Editing a minibinder against an FCP1 homology domain

An aspartate, the first of an acidic pair in one loop, marks the site addressed here on an FCP1 homology domain-containing protein from Panicoideae grasses. The binder is a 74-residue miniprotein that presents a four-stranded sheet to it. All structures and binding outcomes here are computed predictions, with no measurements behind them.

Target sequence, possibly one domain of the protein: MAANSPFDCVLLDLDDTLYPGNTGIGPALKRNIDEFLQSIPQRKVLFTNSDRAHMKRALERLGVDEAVFDAVVCFETMNPHLFGGEAREERVDGGDHPVVVLKPAVDAIVAGLRAAGSNPRRTLFLDDSERNITAGKALGLRTALVGKRVRSKDADYALENIGALRRVIPEIWGVVAGGESERSDHSIDKMPMRSDLDSIIQPTSIQA

Starting binder: MLEEEIEKIIEELVKSVGDDEQVEVAVKMIDEETGERLKVFIYLEKDDRKAYVFVRIKNKKGKKSYKFFQYYLE

In silico complex, binder last:
């Protein structure tokens, strides 16, 4: 007998979550990522600060069909006021720049919640940023911090990389931890596991 | 090039911002090649090693367009 999943929706960050941002995407990992995402039974929402063009390039390099996601929240969807008449671009608070909505701002998390369309307590938010995780928890999301071995009060789960998801959060697939014979020790099983995902993308980046 | 100028601004911001800090900056610029007016918004989060840049471009006729850049910091 399989237990029902506690989740109805998964909100997925893109950069540093579906792939490590400081590495390139190899061909073998491209096939693994697309099949892995398709294996997740819930509604999937891509929730990125990136614009649509970057998102499309990243998904293409990952070998992921955008149709795997039931909805996309990106820079344009969070900032419709920046596109169109210039009268709406003026700051409301008297600041010297346009109002730009990005995670972890409340309005960005709200956009993610609207796209998820389900109870926040049954929506799992995966992101590599501790600030984003804290913002998501504050608005009632279940949270998984990806790519860092950092203890966080606001992360319900921690994963070294997305490849560990099935092991750390098997209930996404309706599997109780350990079944009858084994209980997942999530505090110990949150130890990073190396995976081919660590070699996915070689970014063209500036040196700091 | 616009990208090169933005990269220089980001490099300077990285030098001036603490490791656990974030910064939002708005800069007005003129593209020296086209004469177009630019408003550049930069969000930089150093411990996340990413910067997001939104550029609004207003040409001489007042028509607006935009560009978006994302940078990985090392």
């Amino acid at each position: 007998m399989a237990a029902n999943s506690p989740f109805d929706c998964v909100l997925l960050d893109l950069d540093d979550t579906l792939y490590p941002g400081n590495t390139g995407i190899g061909p073998a990992l491209k096939r693994n990522i697309d099949e892995f995402l398709q294996s997740i039974p819930q509604r999937k929402v891509l929730f990125t600060n990136s614009d649509r063009a970057h998102m499309k390039r990243a998904l293409e390099r990952l070998g992921v069909d955008e149709a795997v996601f039931d909805a996309v929240v990106c820079f344009e969807t969070m900032n419709p006021h920046l596109f169109g008449g210039e009268a709406r671009e003026e700051r409301v608070d008297g600041g010297d720049h346009p109002v730009v909505v990005l995670k972890p701002a409340v309005d960005a998390i709200v956009a993610g919640l609207r796209a998820a369309g389900s109870n926040p307590r049954r929506t799992l938010f995966l992101d590599d940023s501790e600030r984003n995780i804290t913002a998501g928890k504050a608005l009632g999301l279940r949270t998984a911090l990806v790519g860092k071995r950092v203890r966080s009060k606001d992360a319900d789960y921690a994963l070294e990389n997305i490849g560990a998801l099935r092991r750390v959060i098997p209930e996404i697939w309706g599997v109780v931890a350990g079944g009858e014979s084994e209980r997942s020790d999530h505090s110990i099983d949150k130890m990073p596991m190396r995976s081919d995902l660590d070699s996915i993308i070689q970014p063209t980046s500036i040196q700091a | 090039m616009l990208e090169e100028e933005i990269e220089k601004i980001i490099e300077e911001l990285v030098k001036s911002v603490g490791d656990d800090e974030q910064v939002e900056v708005a800069v007005k610029m003129i593209d020296e090649e086209t004469g177009e007016r630019l408003k550049v918004f930069i969000y930089l989060e150093k411990d996340d090693r990413k910067a997001y840049v939104f550029v609004r471009i207003k040409n001489k006729k007042g028509k607006k367009s935009y560009k978006f850049f994302q940078y990985y910091l090392e």

Edits always refer to the binder. Each variant is made from, and compared with, the current lead, initially the starting design.

1. Q: Binder Glu45, on strand 2, forms a salt bridge with target Arg131. Tyr72, on strand 4, rests against target Gly21 and Pro203 and pairs backbones with Ile206. Is predicted binding preserved in the E45Q/Y72R variant? A: Preserved and improved, so this becomes the current lead. Gln45 hydrogen-bonds to the target's Lys103 backbone, and Arg72 forms a salt bridge with its Asp16. Added positive charge plausibly suits this acidic site, though neither edit is tested alone.

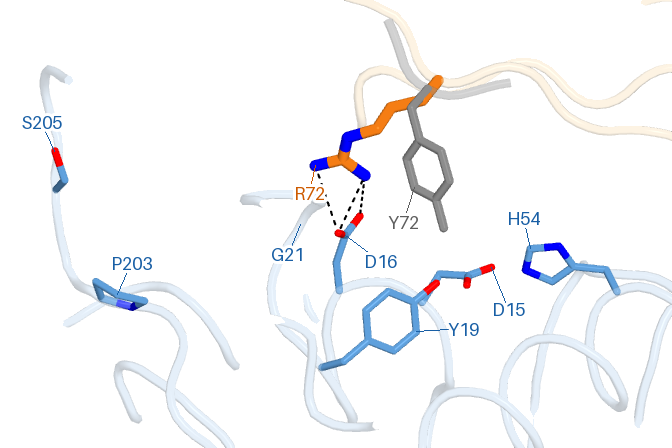
Y72R, with the old side chain gray, the new one orange and target residues, including Asp16, Gly21 and Pro203, blue. These views use one predicted model apiece and draw its polar contacts as dashes; the text follows the consensus of the predictions, so the two can differ.

2. Q: Binder Asp20, in a loop, makes a backbone hydrogen bond to target Arg131. Is the D20E variant modelled to hold the target more tightly? A: Seemingly not; its grip stays similar, and the lead stands. Glu20 has no lasting target contact, suggesting that the original bond contributes little.

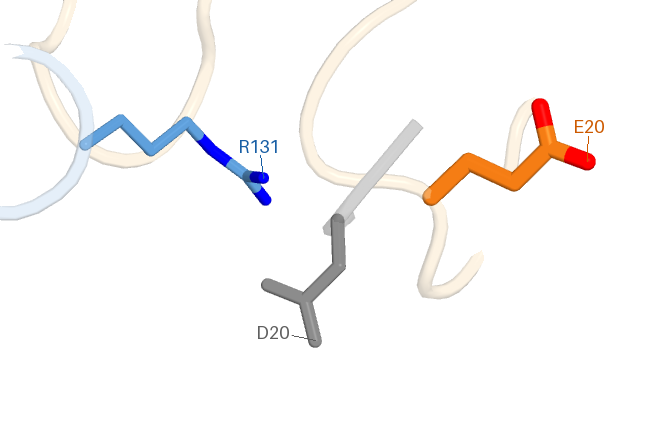
D20E beside target Arg131.

3. Q: Binder Tyr52, on strand 3, lies against target Asn49 and Leu102, while Lys64, on strand 4, pairs with target Glu89. Does Y52E/K64Y strengthen predicted binding? A: No, binding gets much weaker, and both edits are dropped. The binder repositions, Glu52 hydrogen-bonds to target Asn49 but leaves Leu102, and Tyr64 finds no steady partner. Trading an aromatic ring for an acid near an acidic site may be costly, but so may the lysine replacement.

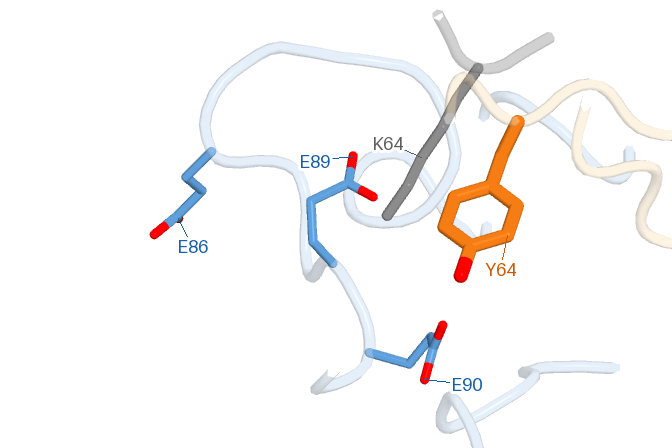
K64Y near target Glu86, Glu89 and Glu90.

4. Q: Binder Phe54, on strand 3, nestles among target Phe75, Leu82 and Phe83. Does computed binding survive F54Y? A: It survives and improves, making this the current lead. As the binder resettles, Tyr54 keeps the target's Phe75 and Leu82 contacts and hydrogen-bonds to the Leu82 backbone. The likely advantage is a ring that still covers the hydrophobic patch while its hydroxyl finds a polar partner.

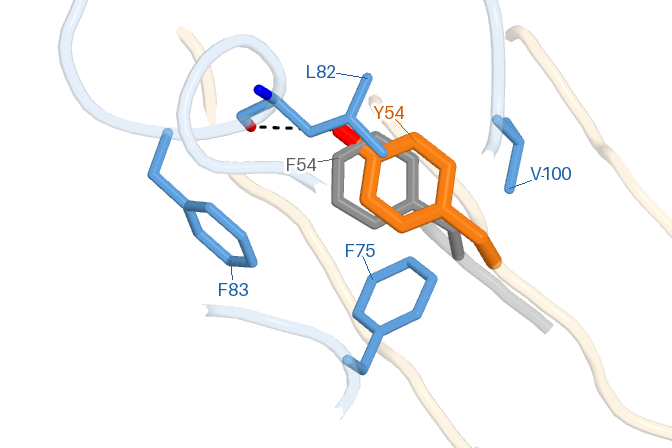
F54Y among target Phe75, Leu82, Phe83 and Val100.

5. Q: Binder Lys50, on strand 3, forms salt bridges with target Asp16 and Asp128. Does the K50R variant have a tighter predicted hold? A: Seemingly not; the hold is similar, so lysine stays. Arg50 pairs with target Asp15 and Asp16, while binder Gln70 loses its bond to Asp15. The exchanges may simply balance.

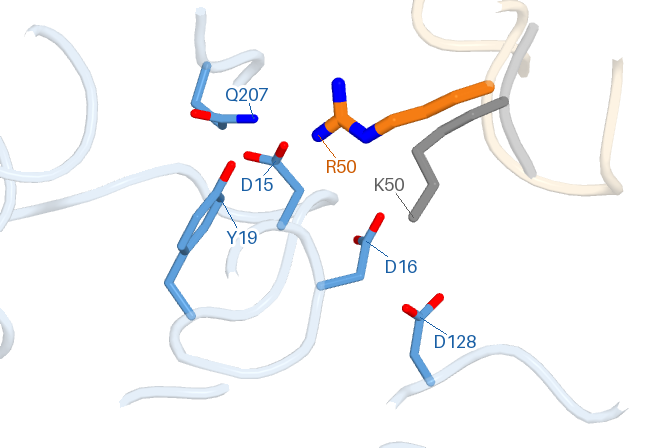
K50R with target Asp15, Asp16 and Asp128.

6. Q: Binder Phe41, on strand 2, touches target His97 and Pro98. Gln70, on strand 4, hydrogen-bonds to target Asp15 and Ser50 and leans on His54. Does F41K/Q70R strengthen modelled binding? A: No, it weakens greatly, and the variant is discarded. In an altered pose, Lys41 only grazes target His97, although Arg70 retains glutamine's partners and forms a salt bridge with Asp15. Lost aromatic packing or the bulkier arginine could be responsible.

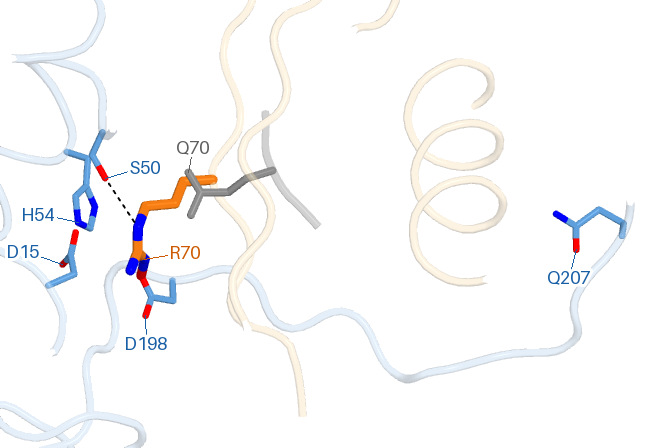
Q70R with target Asp15, Ser50 and His54.

7. Q: Binder Gln45 touches target Leu102 and bonds to the Lys103 backbone. Arg56, on strand 3, pairs with target Glu89 and contacts Pro98. Is predicted binding preserved in Q45M/R56G? A: Yes, essentially preserved, and the lead is unchanged. Met45 keeps only the Leu102 contact, and Gly56 has no steady one. Neither original polar interaction seems essential, though new bonds from binder Asp47 to target Ser129 and Arg131 may compensate.

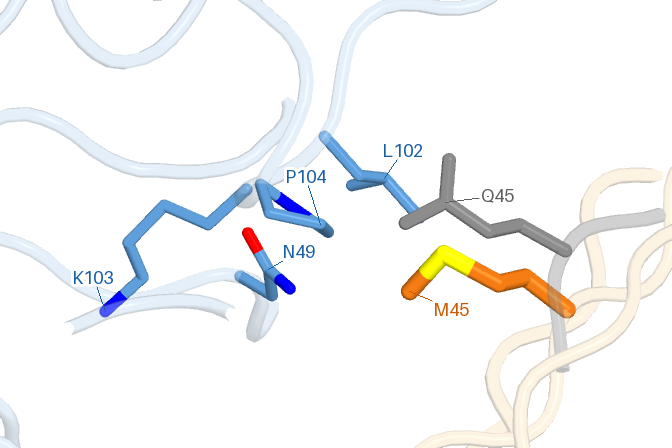
Q45M near target Leu102 and Lys103.

8. Q: Binder Ala26, on strand 1, touches target His97, and Lys39, on strand 2, forms a salt bridge with target Asp96. Is A26E/K39Y expected to grip more tightly? A: Seemingly not; the grip is comparable, and neither edit is kept. The binder moves, Glu26 hydrogen-bonds to target His97, and Tyr39 merely brushes Asp96. Binder Glu24 loses its own His97 bond, so the new one may be only a replacement.

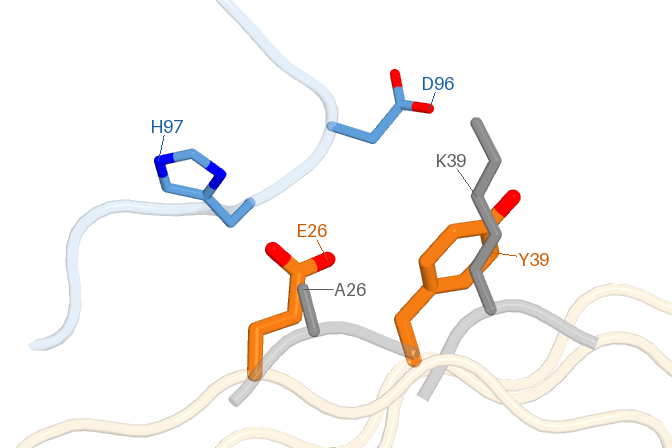
A26E/K39Y near target Asp96 and His97, with the old binder laid onto the new pose.

9. Q: Binder Tyr43, on strand 2, rests on target Val100, and Lys50 pairs with target Asp16 and Asp128. Does Y43M/K50A strengthen computed binding? A: No, binding stays about the same, as does the lead. With the binder displaced, Met43 reaches target Val100 and Leu102, while Ala50 loses the salt bridges. Either those bridges are worth little or methionine's packing offsets their loss.

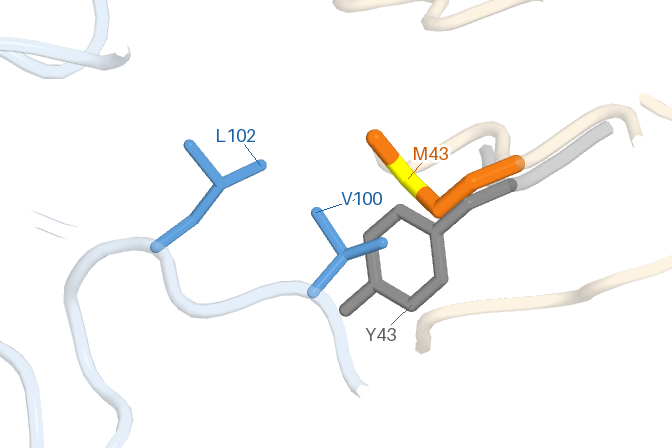
Y43M with target Val100 and Leu102.

10. Q: Binder Lys64 now only skims the target stretch from Gly84 to Glu90. Is predicted binding maintained with K64R? A: Yes, essentially maintained, and lysine remains. Arg64 makes only glancing contact with target His81 and Gly84. Swapping positive side chains at this fringe apparently matters little.

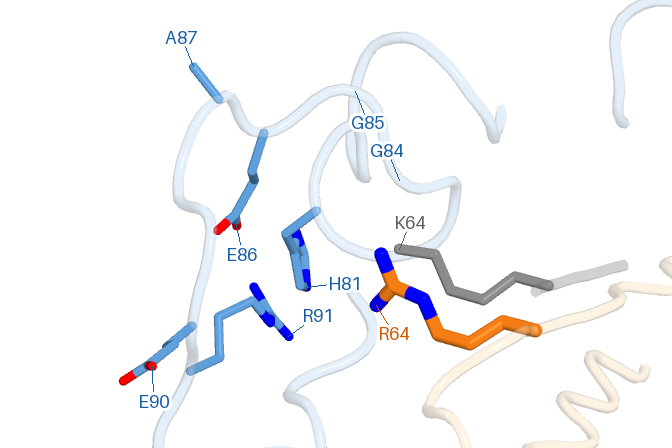
K64R near target His81, Gly84 and Glu86.

11. Q: Binder Lys50 still bridges target Asp16 and Asp128. Is the K50F variant predicted to hold on more tightly? A: Seemingly not; its grip is much the same, and the lead stands. The pose adjusts, and Phe50 lies against target Asp15 and Asp16. With arginine, alanine and phenylalanine all tolerated, charge here looks dispensable, perhaps because shedding water offsets what the salt bridges earn.

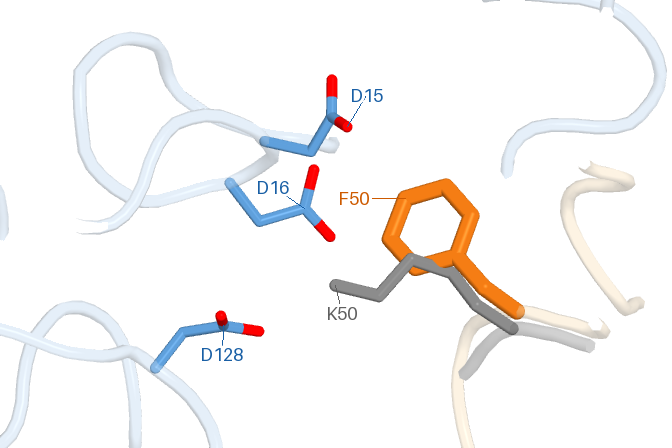
K50F with target Asp15, Asp16 and Asp128.

12. Q: Binder Lys64 skims the target near Glu86, while Gln70 bonds to target Asp15 and Ser50 and touches His54. Does K64Y/Q70T strengthen predicted binding? A: No, binding gets far weaker, and the edits are dropped. The binder shifts, Tyr64 just grazes target Glu89, and Thr70 keeps only the Ser50 bond. Threonine may be too short to span glutamine's partners. However, K64Y also appears in variant 3, so it could share the blame.

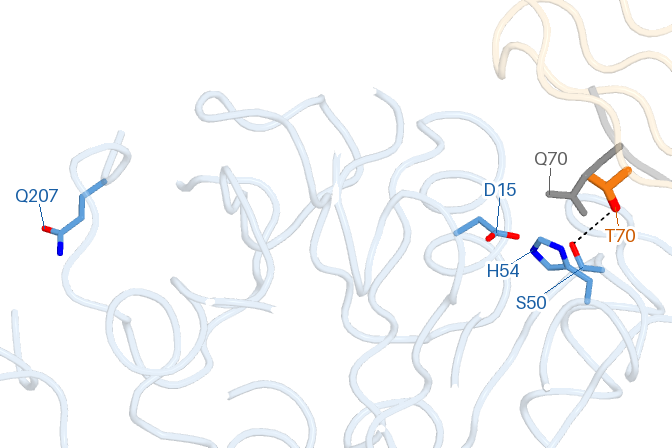
Q70T with target Asp15, Ser50 and His54.

13. Q: Binder Glu24, on strand 1, hydrogen-bonds to target His97, and Tyr43 sits against target Val100. Is modelled binding preserved in E24N/Y43N? A: Preserved and improved, giving a new current lead. Asn24 has no steady contact, and Asn43 meets target Leu102. The binder reseats, with its Asp47 pairing with target Arg131 and its Asp48 bonding to Ser129. Smaller side chains may permit this fit, but the contacts single out neither edit.

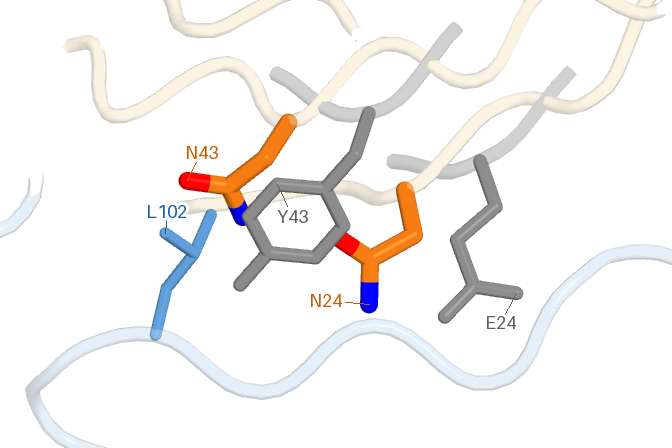
E24N/Y43N with target Leu102, the old binder laid onto the new pose.

14. Q: Binder Tyr66, on strand 4, lies against target Phe83. Does Y66F have a firmer computed hold? A: Seemingly not; its grip loosens, so tyrosine stays. Phe66 still touches target Phe83, but the binder moves and its Phe41 leaves target Val100. No hydrogen bond is evident for the removed hydroxyl, so the local contacts do not explain the decline.

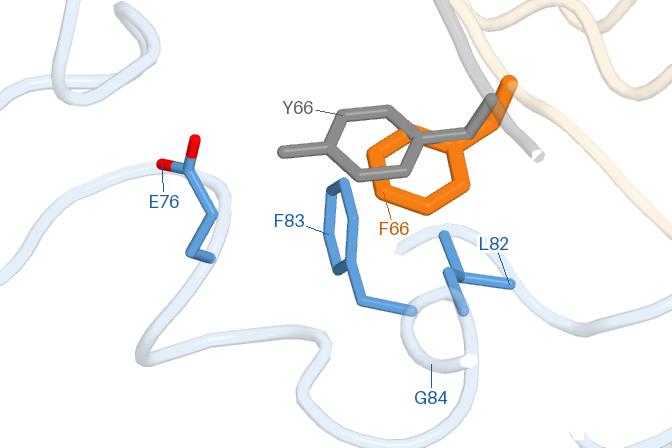
Y66F near target Leu82 and Phe83.

15. Q: Binder Phe41 now contacts target Val100, and Arg56 hydrogen-bonds to the target's Leu82 backbone. Does F41N/R56M strengthen predicted binding? A: No, binding gets weaker, and the lead is retained. Both new side chains touch target Pro98 in a changed pose, and the old contacts disappear. Because variant 7 tolerates losing Arg56 and variant 6 also suffers without Phe41, the missing ring is the likelier cause, though this is unproven.

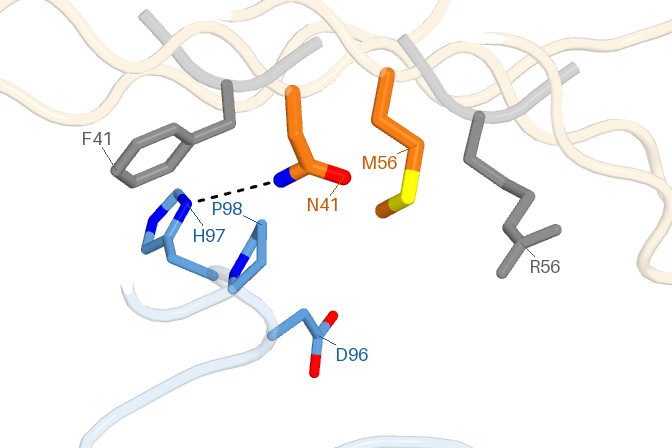
F41N/R56M near target Asp96, His97 and Pro98, with the old binder laid onto the new pose.

The best design overall is variant 13, which carries E24N/Y43N/E45Q/F54Y/Y72R. Its interface is confidently modelled, and its predicted binding is far better than the start's.

Final binder: MLEEEIEKIIEELVKSVGDDEQVNVAVKMIDEETGERLKVFINLQKDDRKAYVYVRIKNKKGKKSYKFFQYRLE

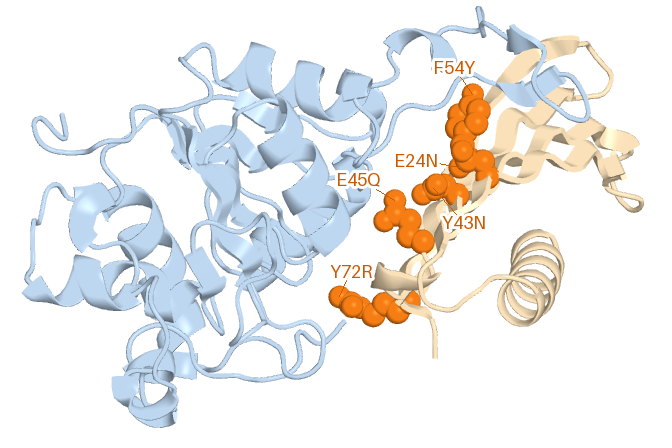
The final complex, with the target pale blue, the binder pale orange and side chains that differ from the start as orange spheres.

The predictions favor aromatic binder residues over this target's hydrophobic surface. The clearest case is Tyr54, which covers target Phe75 and Leu82 and bonds to the backbone there. Tyr66 is preferred to phenylalanine beside target Phe83. Phe41 against target Val100 and Tyr52 against Leu102 look worth keeping, although both are changed only in pairs. Binder Phe68, against target Ser50, Asp51 and Phe75, goes untested.

On the polar side, the predictions favor binder Gln70 for reaching target Asp15, Ser50 and His54, Arg72 for target Asp16, and Gln45 for the target's Lys103 backbone, with the small asparagine at binder positions 24 and 43. All these preferences rest on paired edits. Binder position 50 tolerates varied side chains despite its salt bridges.

The changes to avoid are those found in variants with weaker predicted binding: polar replacements for binder Phe41, an acid at 52, tyrosine at 64, phenylalanine at 66, and arginine or threonine at 70.